Student: The target is a NIL domain-containing protein, with this sequence: MTKKRVHLTFTGKLTEEPILWQLSQTFDLVFNIRQADFTEGIGWIMAELEGEPQSLENGIEWLEARGVHVAPIEQDIVS

The starting antibody Fv is: VH: EVQLVESGGGLVQPGGSLRLSCAASGFTFSSNYMNWVRQAPGKGLEWVGQIFLKVTGYTTHYAESVKGRFTISRDDSKNSLYLQMNSLKTEDTAVYYCARTEGSYRSDFYWGQGTTVTVSS VL: DIVMTQTPLSLSVTPGQPASISCKSSQSLQVGPDLIYLNWVLQKPGQSPQRLIYEGSKRASGVPDRFSGSGSGTDFTLKISRVEAEDVGVYYCMQSLDGYTFGQGTKLEIK

The two are predicted to dock like this:
Amino acid sequence: MTKKRVHLTFTGKLTEEPILWQLSQTFDLVFNIRQADFTEGIGWIMAELEGEPQSLENGIEWLEARGVHVAPIEQDIVS
Amino acid sequence: EVQLVESGGGLVQPGGSLRLSCAASGFTFSSNYMNWVRQAPGKGLEWVGQIFLKVTGYTTHYAESVKGRFTISRDDSKNSLYLQMNSLKTEDTAVYYCARTEGSYRSDFYWGQGTTVTVSS
Amino acid sequence: DIVMTQTPLSLSVTPGQPASISCKSSQSLQVGPDLIYLNWVLQKPGQSPQRLIYEGSKRASGVPDRFSGSGSGTDFTLKISRVEAEDVGVYYCMQSLDGYTFGQGTKLEIK
């Protein structure tokens, strides 16, 4: 089990689609939203993904194929 | 050592077709997002399009200037990227680069040497 | 497609002097508090392009600290504090929010 913090960016119609629900139905990943903001035409989510390394890689690739930008956050942020 | 070697460029008449290839080595090709970028003589860089990975069904994205005319494909078993160019225009004259991107936001391009396409009567 | 506009298109600089290149996008490249989909790329004569700056202001590995990027929203700047002979080439801004788009390029020369 590996945790990866990511910044997800959604543009256009992606802001209206149930992408996170679809991700959870397609891959064995635990998903924890840390911050999010969606306005007209632009949305972003800062989230932690947890699962097996291969499931994380496949989930990120799947997100990118749908047009979601995925930016990894490799260093912990102290609150 | 990472290498990207393009081939298949040449002279073609307007309305014609051409297929470019890119041979990759020195990295796990099947795990990398692949791009075509072109540079017309004396002009700047222009992204042509991108192909994603097998798990996505090899989803592709194109610049508006080439949509419907160009097709990107890949063969992971041969470590090869392809660009099929149809209905070529004189504006498509350029050096065409194969490029990979790493990471999820894909801003660091690793470039090949390029192959020259000339569209002229 | 997001349009990227660079100024100037050509720049001739005395060695040791500063240089500044401006880039404007047709749409905001800033998403959330800190993420900016603006990059700077240098193509030196006879070489493949190389990334200088990503996320608006972060230097890529091996890039000297005389290069700095700044800006937000739609307006971005690349600065070179002291131009050296090895800095000659064509500089591009590039958006990575919706596909990719390069600016027209700025040719830097030493006078």

Tutor: All the structures and binding changes here are computational predictions, not measurements.

Student: With each chain numbered sequentially, H: and L: marking the heavy and light chains and target residues unprefixed, does L:p.Val31Trp retain, exceed or fall short of the starting design's binding?

Tutor: It is predicted to fall far short. In CDR-L1, L:Val31 rests against the target's Thr9, Ile42 and Trp44. With tryptophan, no reliable binding arrangement emerges, perhaps because the large ring cannot fit where valine does.

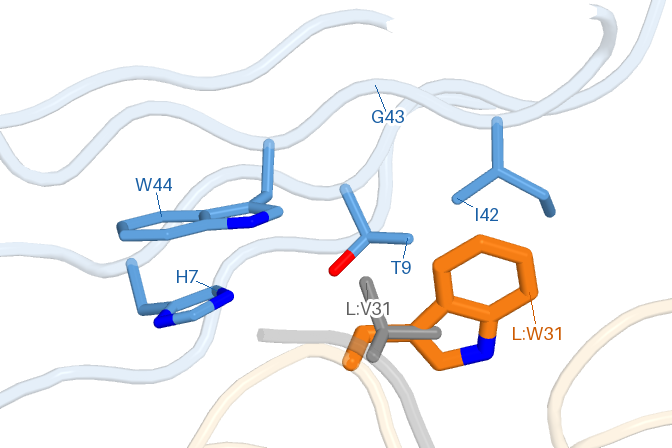
L:p.Val31Trp is overlaid on the earlier pose near Thr9, Ile42 and Trp44, with the old side chain gray, the new one orange and target residues blue. Throughout, dashed lines are the polar contacts of just the one model drawn; some don't hold up in repeat predictions, and the text doesn't count them.

Student: Is L:p.Leu97His a weaker or stronger partner for the target?

Tutor: Much weaker, the prediction suggests. L:Leu97 in CDR-L3 contacts Thr11 and forms a backbone hydrogen bond with His69, whereas the variant cannot be placed with confidence. Histidine has the same backbone, so its flat, more polar side chain is the likely difficulty.

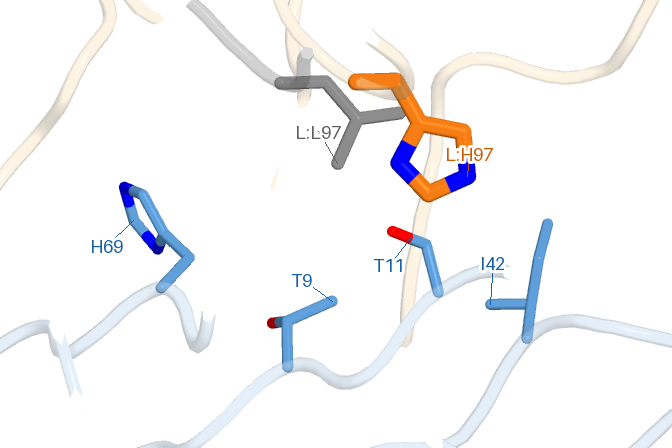
L:p.Leu97His is shown with the target's Thr11, Ile42 and His69.

Student: Would you keep L:p.Val31Glu or drop it?

Tutor: Drop it; predicted binding suffers badly. Valine's fit against Thr9, Ile42 and Trp44 gives way to an uncertain complex. Burying a negative charge beside this largely nonpolar patch is probably costly.

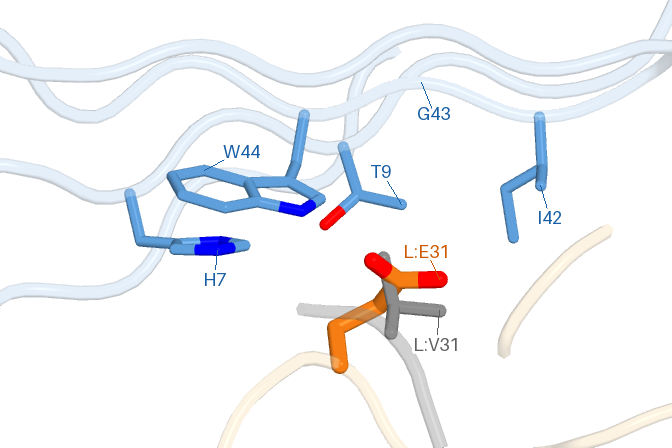
L:p.Val31Glu appears beside the target's Thr9, Ile42 and Trp44.

Student: Would L:p.Val31Asn bind less well than the starting design?

Tutor: Yes, far less well in the model, and again without a dependable pose. Asparagine is uncharged and close to valine in size, so bulk and charge cannot be the whole story. The patch around Ile42 and Trp44 seems to prefer something both compact and nonpolar.

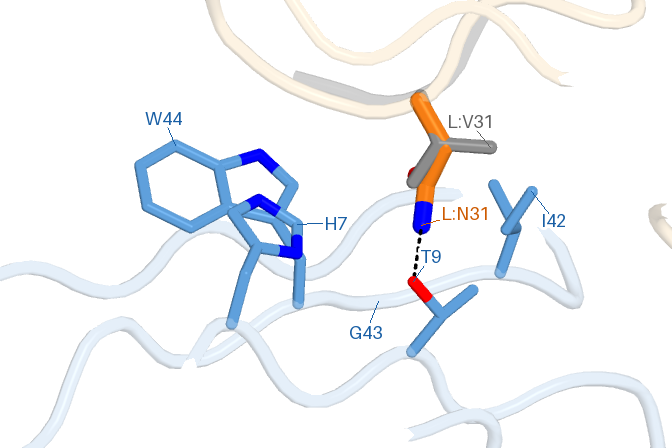
L:p.Val31Asn is drawn with the target's Thr9, Ile42 and Trp44.

Student: Rank H:p.Phe52Tyr + H:p.Arg106Gly + L:p.Gly32Lys against the starting design: which binds more strongly?

Tutor: The starting design, by a wide predicted margin. There, H:Phe52 in CDR-H2 lies against Glu64 and Ala65 of a target helix, H:Arg106 in CDR-H3 has no lasting contact, and L:Gly32 in CDR-L1 grazes Trp44. The variant has no trustworthy placement, and no single replacement can be blamed.

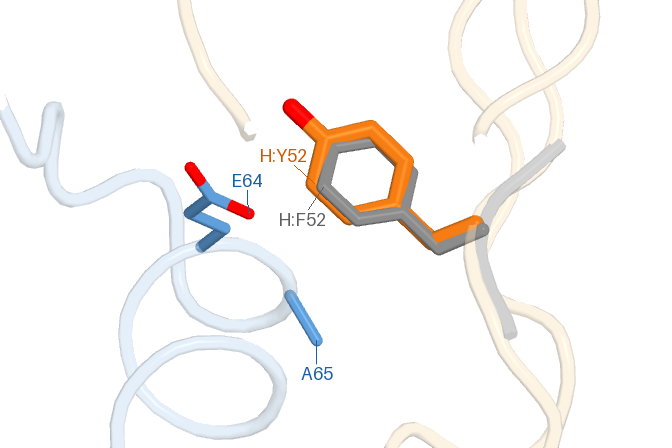
H:p.Phe52Tyr is overlaid on the earlier pose beside the target's Glu64 and Ala65.

Student: Does H:p.Tyr33Phe weaken binding?

Tutor: No, it is predicted to strengthen it, and this becomes the best design so far. H:Tyr33 in CDR-H1 hydrogen-bonds to Glu64. Phenylalanine lacks the hydroxyl and instead settles against Ala65. A hydrogen bond to glutamate must compete with water, so nonpolar contact with alanine may be worth more here.

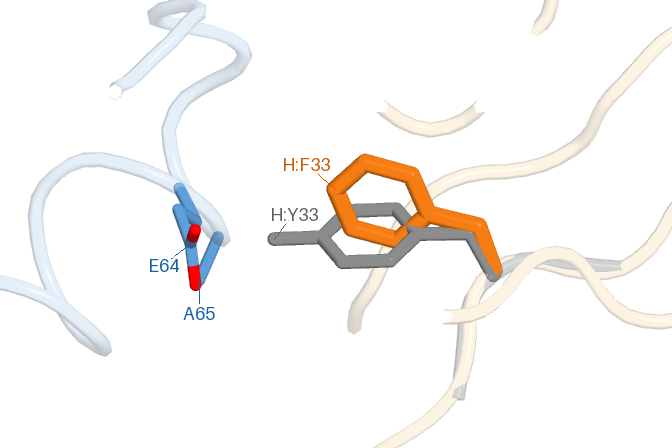
H:p.Tyr33Phe is shown near the target's Glu64 and Ala65, with the old binder overlaid on the new pose.

Student: With H:Phe33 carried forward, does H:p.Arg106Gln retain, exceed or fall short of that design's binding?

Tutor: It retains about the same predicted binding. H:Arg106 only brushes Glu64 and His69, while glutamine hydrogen-bonds to His69 and L:Leu97 gains contact with Ile42. These additions bring no evident benefit, so arginine stays.

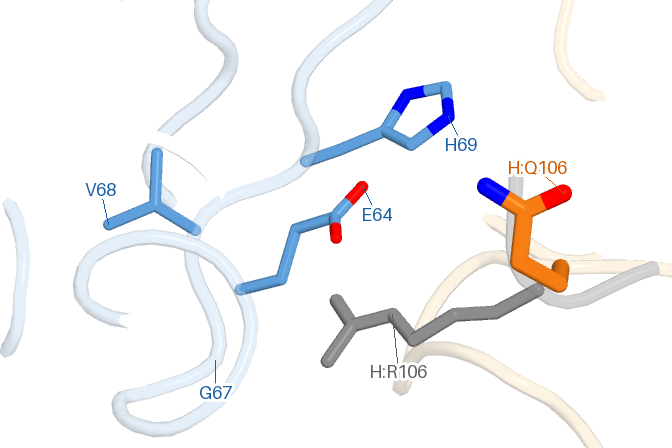
H:p.Arg106Gln appears with the target's Glu64, Gly67 and His69.

Student: Is H:p.Phe33Trp + H:p.Phe52Tyr + H:p.Tyr105Thr a weaker or stronger partner than the best design so far?

Tutor: Weaker, as modelled. H:Trp33 trades the Ala65 contact for a hydrogen bond to the Glu64 backbone and contact with Gly67 and His69. H:Phe52 by now lies against Gly67, as does its tyrosine replacement. In CDR-H3, H:Tyr105 skims His69, while threonine makes no stable contact. Elsewhere, H:Val55 reaches Arg66 and L:Val31 gains a backbone hydrogen bond with His7. The contacts do not readily explain the decline.

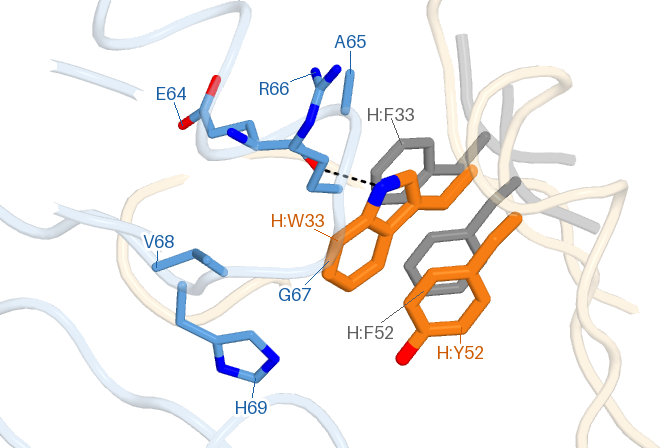
H:p.Phe33Trp + H:p.Phe52Tyr is shown along the target's Glu64 to His69.

Student: Would you keep or drop H:p.Leu53Phe + L:p.Val31His + L:p.Gly32Trp?

Tutor: Drop it; computed binding falls sharply. Beforehand, H:Leu53 in CDR-H2 meets Ala65, L:Val31 sits against Ile42 and Trp44, and L:Gly32 lightly touches His7 and Trp44. With larger rings at all three positions, the arrangement is unresolved. That fits the earlier sensitivity of L:Val31, though any of the replacements could contribute.

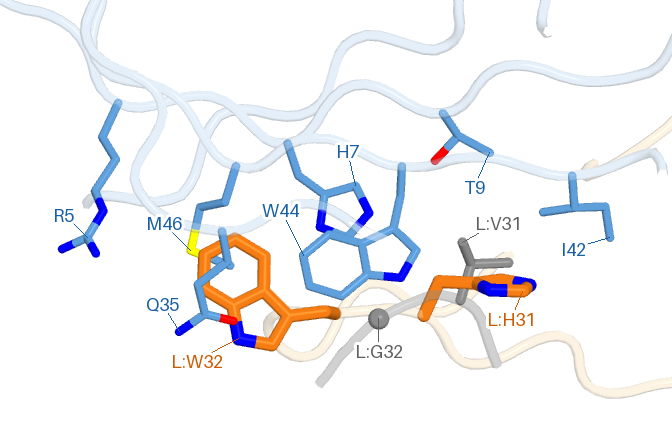
L:p.Val31His + L:p.Gly32Trp is overlaid on the earlier pose near the target's His7, Ile42 and Trp44.

Student: Would L:p.Tyr37Leu bind less well than the best design so far?

Tutor: Yes, it is expected to bind far less well. L:Tyr37 in CDR-L1 hydrogen-bonds to Thr9 and lies against Thr9 and His69, both on target strands. The leucine variant yields no convincing complex. Leucine has neither the hydroxyl nor the flat ring, and either loss could matter.

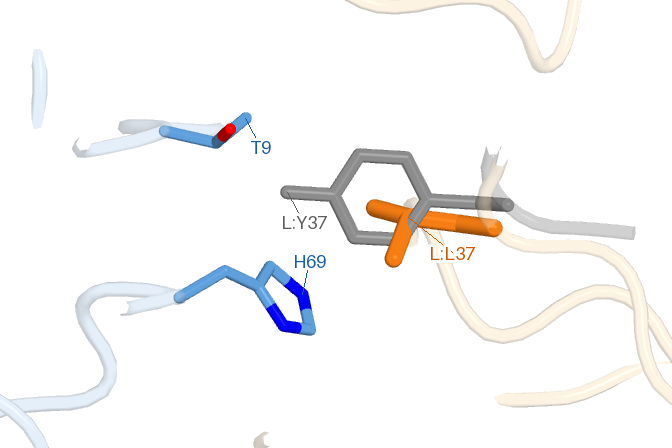
L:p.Tyr37Leu is drawn beside the target's Thr9 and His69.

Student: Rank L:p.Leu97Phe against the best design so far: which binds more strongly?

Tutor: The best design so far is predicted to be much stronger. Leucine provides the Thr11 contact and the backbone hydrogen bond with His69, while phenylalanine leaves the pose in doubt. Since histidine also fares poorly, this site may need a branched aliphatic shape, with hydrophobicity alone being insufficient.

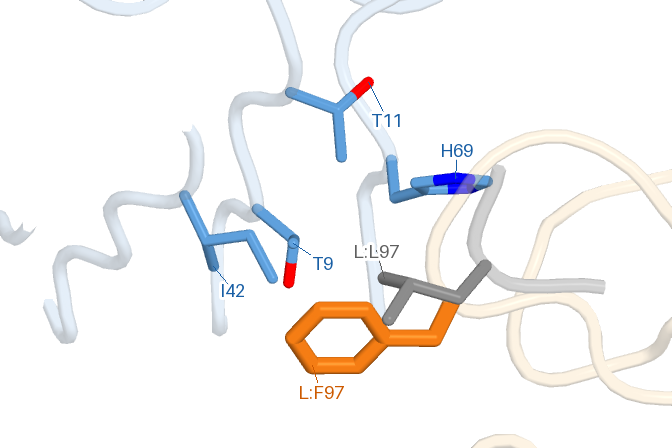
L:p.Leu97Phe is overlaid on the earlier pose near the target's Thr11, Ile42 and His69.

Student: Does L:p.Gly32Tyr weaken binding?

Tutor: Yes, greatly, according to the prediction. Glycine makes only glancing contact with His7 and Trp44, yet the tyrosine variant cannot be reliably positioned. There may be little room for a large side chain, or the loop may need backbone angles that favor glycine. Both ideas fit the earlier combinations with lysine or tryptophan here.

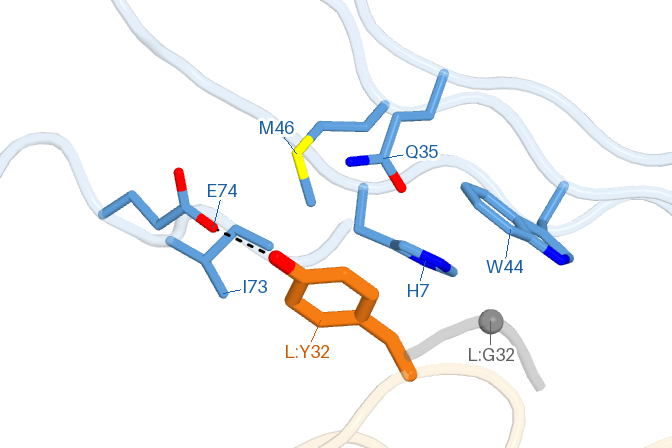
L:p.Gly32Tyr appears with the target's His7, Trp44 and Met46.

Student: Does L:p.Leu35Tyr retain, exceed or fall short of the binding of the best design so far?

Tutor: It falls short in the model. L:Leu35 in CDR-L1 contacts His7 and Ala71. Tyrosine keeps Ala71 but loses His7, and a new contact between L:Leu97 and Ile42 apparently does not compensate. Leucine's branched shape may bridge these strand residues better than a ring.

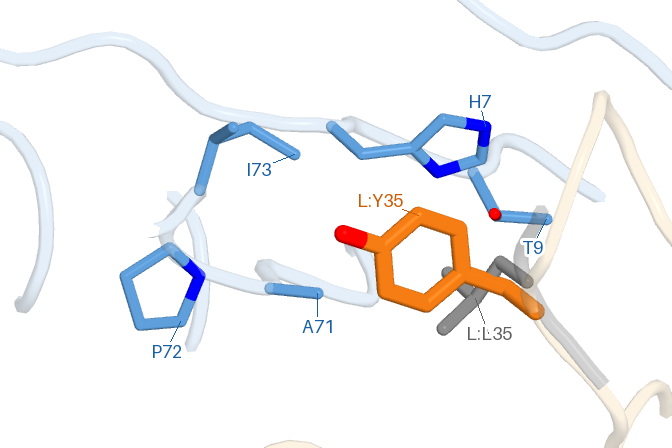
L:p.Leu35Tyr is shown with the target's His7, Thr9 and Ala71.

Student: Is H:p.Gly103Arg + H:p.Asp108Asn + L:p.Asp98Leu a weaker or stronger partner?

Tutor: Stronger, by prediction, making it the best design so far. None of the original residues holds a steady contact with the target. Now H:Arg103 in CDR-H3 lies against Glu64 and Ala65, bringing positive charge near the glutamate. L:Leu98 in CDR-L3 offers nonpolar surface to Thr11 and Ile42, and L:Leu97 also reaches Ile42. H:Asn108 in CDR-H3 remains unengaged. Either new patch could help, as could removing negative charge, but their effects cannot be separated.

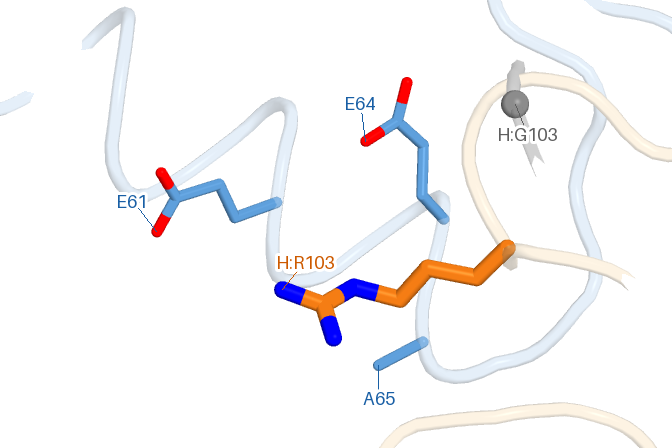
H:p.Gly103Arg is shown near the target's Glu61, Glu64 and Ala65, with the old binder overlaid on the new pose.

Student: On top of those replacements, would you keep H:p.Arg106Ser or drop it?

Tutor: Keep it; predicted binding improves, and it becomes the best design so far. By this stage H:Arg106 hydrogen-bonds to the Gly67 backbone and leans on His69. Serine has no persistent contact, but H:Ser104 takes over the bond to Gly67 and L:Leu35 meets His69, while H:Arg103 loses Ala65. The smaller side chain may help indirectly by letting other residues settle against the target.

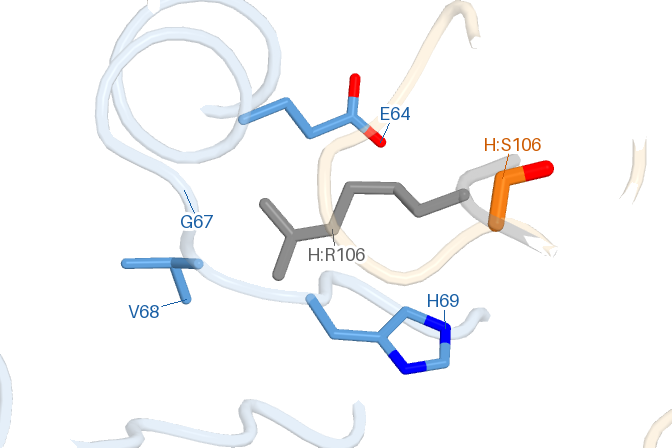
H:p.Arg106Ser is drawn with the target's Glu64, Gly67 and His69.

Student: Would L:p.Leu35Pro bind less well than that design?

Tutor: Yes, far less well, as computed. Proline keeps leucine's contacts with His7 and Ala71 but loses His69. H:Tyr105 gains Gly67, and L:Val31 gains Thr9 and a backbone hydrogen bond with His7. In CDR-H2, however, H:Val55 loses Ala65 and Arg66, and H:Thr56 loses Arg66. Proline's constrained backbone may reshape CDR-L1 and tilt the antibody away from the helix.

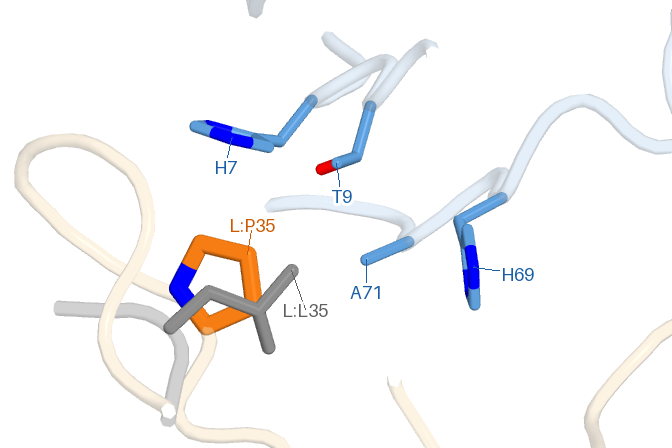
L:p.Leu35Pro appears beside the target's His7, His69 and Ala71.

Student: Rank H:p.Leu53Phe + L:p.Gly32Leu + L:p.Tyr37Arg against the best design so far: which binds more strongly?

Tutor: The prediction heavily favors the best design so far. There, H:Leu53 contacts Ala65, L:Gly32 brushes His7 and Trp44, and L:Tyr37 both rests against and hydrogen-bonds to Thr9 and His69. The variant has no credible docking arrangement. Both light-chain positions are sensitive when changed alone, but these particular replacements are not isolated.

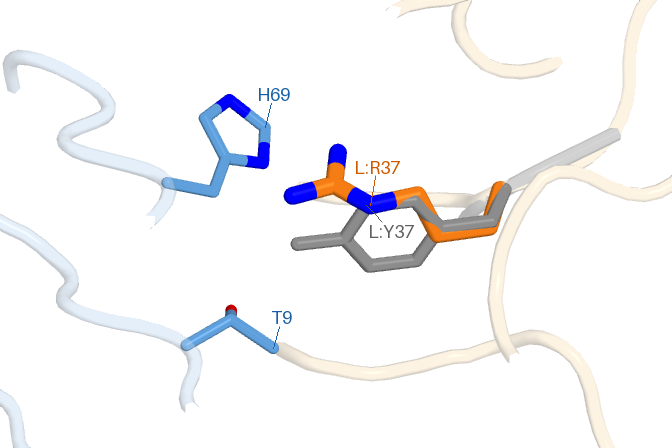
L:p.Tyr37Arg is overlaid on the earlier pose beside the target's Thr9 and His69.

Student: Which design is best overall?

Tutor: The one carrying H:p.Tyr33Phe + H:p.Gly103Arg + H:p.Arg106Ser + H:p.Asp108Asn + L:p.Asp98Leu. It is predicted to bind far better than the start, with a confidently modelled interface. Its sequence is: VH: EVQLVESGGGLVQPGGSLRLSCAASGFTFSSNFMNWVRQAPGKGLEWVGQIFLKVTGYTTHYAESVKGRFTISRDDSKNSLYLQMNSLKTEDTAVYYCARTERSYSSNFYWGQGTTVTVSS VL: DIVMTQTPLSLSVTPGQPASISCKSSQSLQVGPDLIYLNWVLQKPGQSPQRLIYEGSKRASGVPDRFSGSGSGTDFTLKISRVEAEDVGVYYCMQSLLGYTFGQGTKLEIK

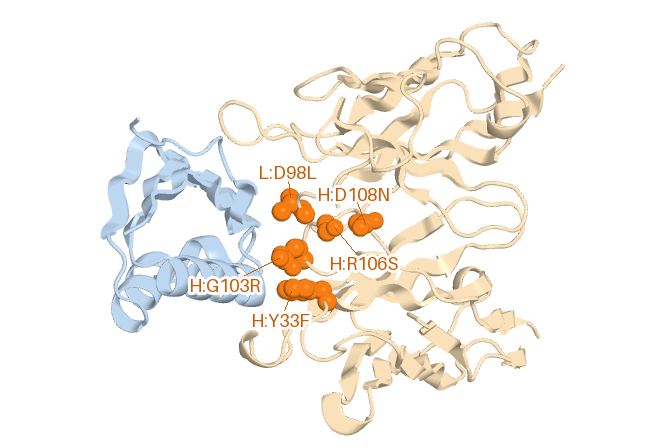
The whole final complex shows the target in pale blue and the binder in pale orange, with side chains that differ from the start as orange spheres.

Student: What does this target want from a binder?

Tutor: On the target's strands, the predictions favor closely fitting nonpolar side chains: L:Val31 against Ile42 and Trp44, L:Pro33 against Trp44 and Met46, L:Leu35 across His7, His69 and Ala71, and L:Leu97 with L:Leu98 over the Ile42 and Thr11 patch. L:Tyr37 adds a ring and hydrogen bonds at Thr9 and His69.

At the helix, they favor H:Phe33, H:Leu53 and H:Val55 as nonpolar cover for Ala65, H:Thr56 against Arg66, and a salt bridge from H:Arg103 to Glu64. Just beyond it, H:Ser104 bonds to the Gly67 backbone and H:Tyr105 meets Val68 and His69, with the small H:Ser106 apparently leaving room.

They argue against bulk or polarity at L:Val31, large side chains at L:Gly32, aromatic rings at L:Leu97, tyrosine or proline at L:Leu35, and giving up L:Tyr37. Overall, they favor preserving the light chain's existing fit while refining contacts around it and along the helix.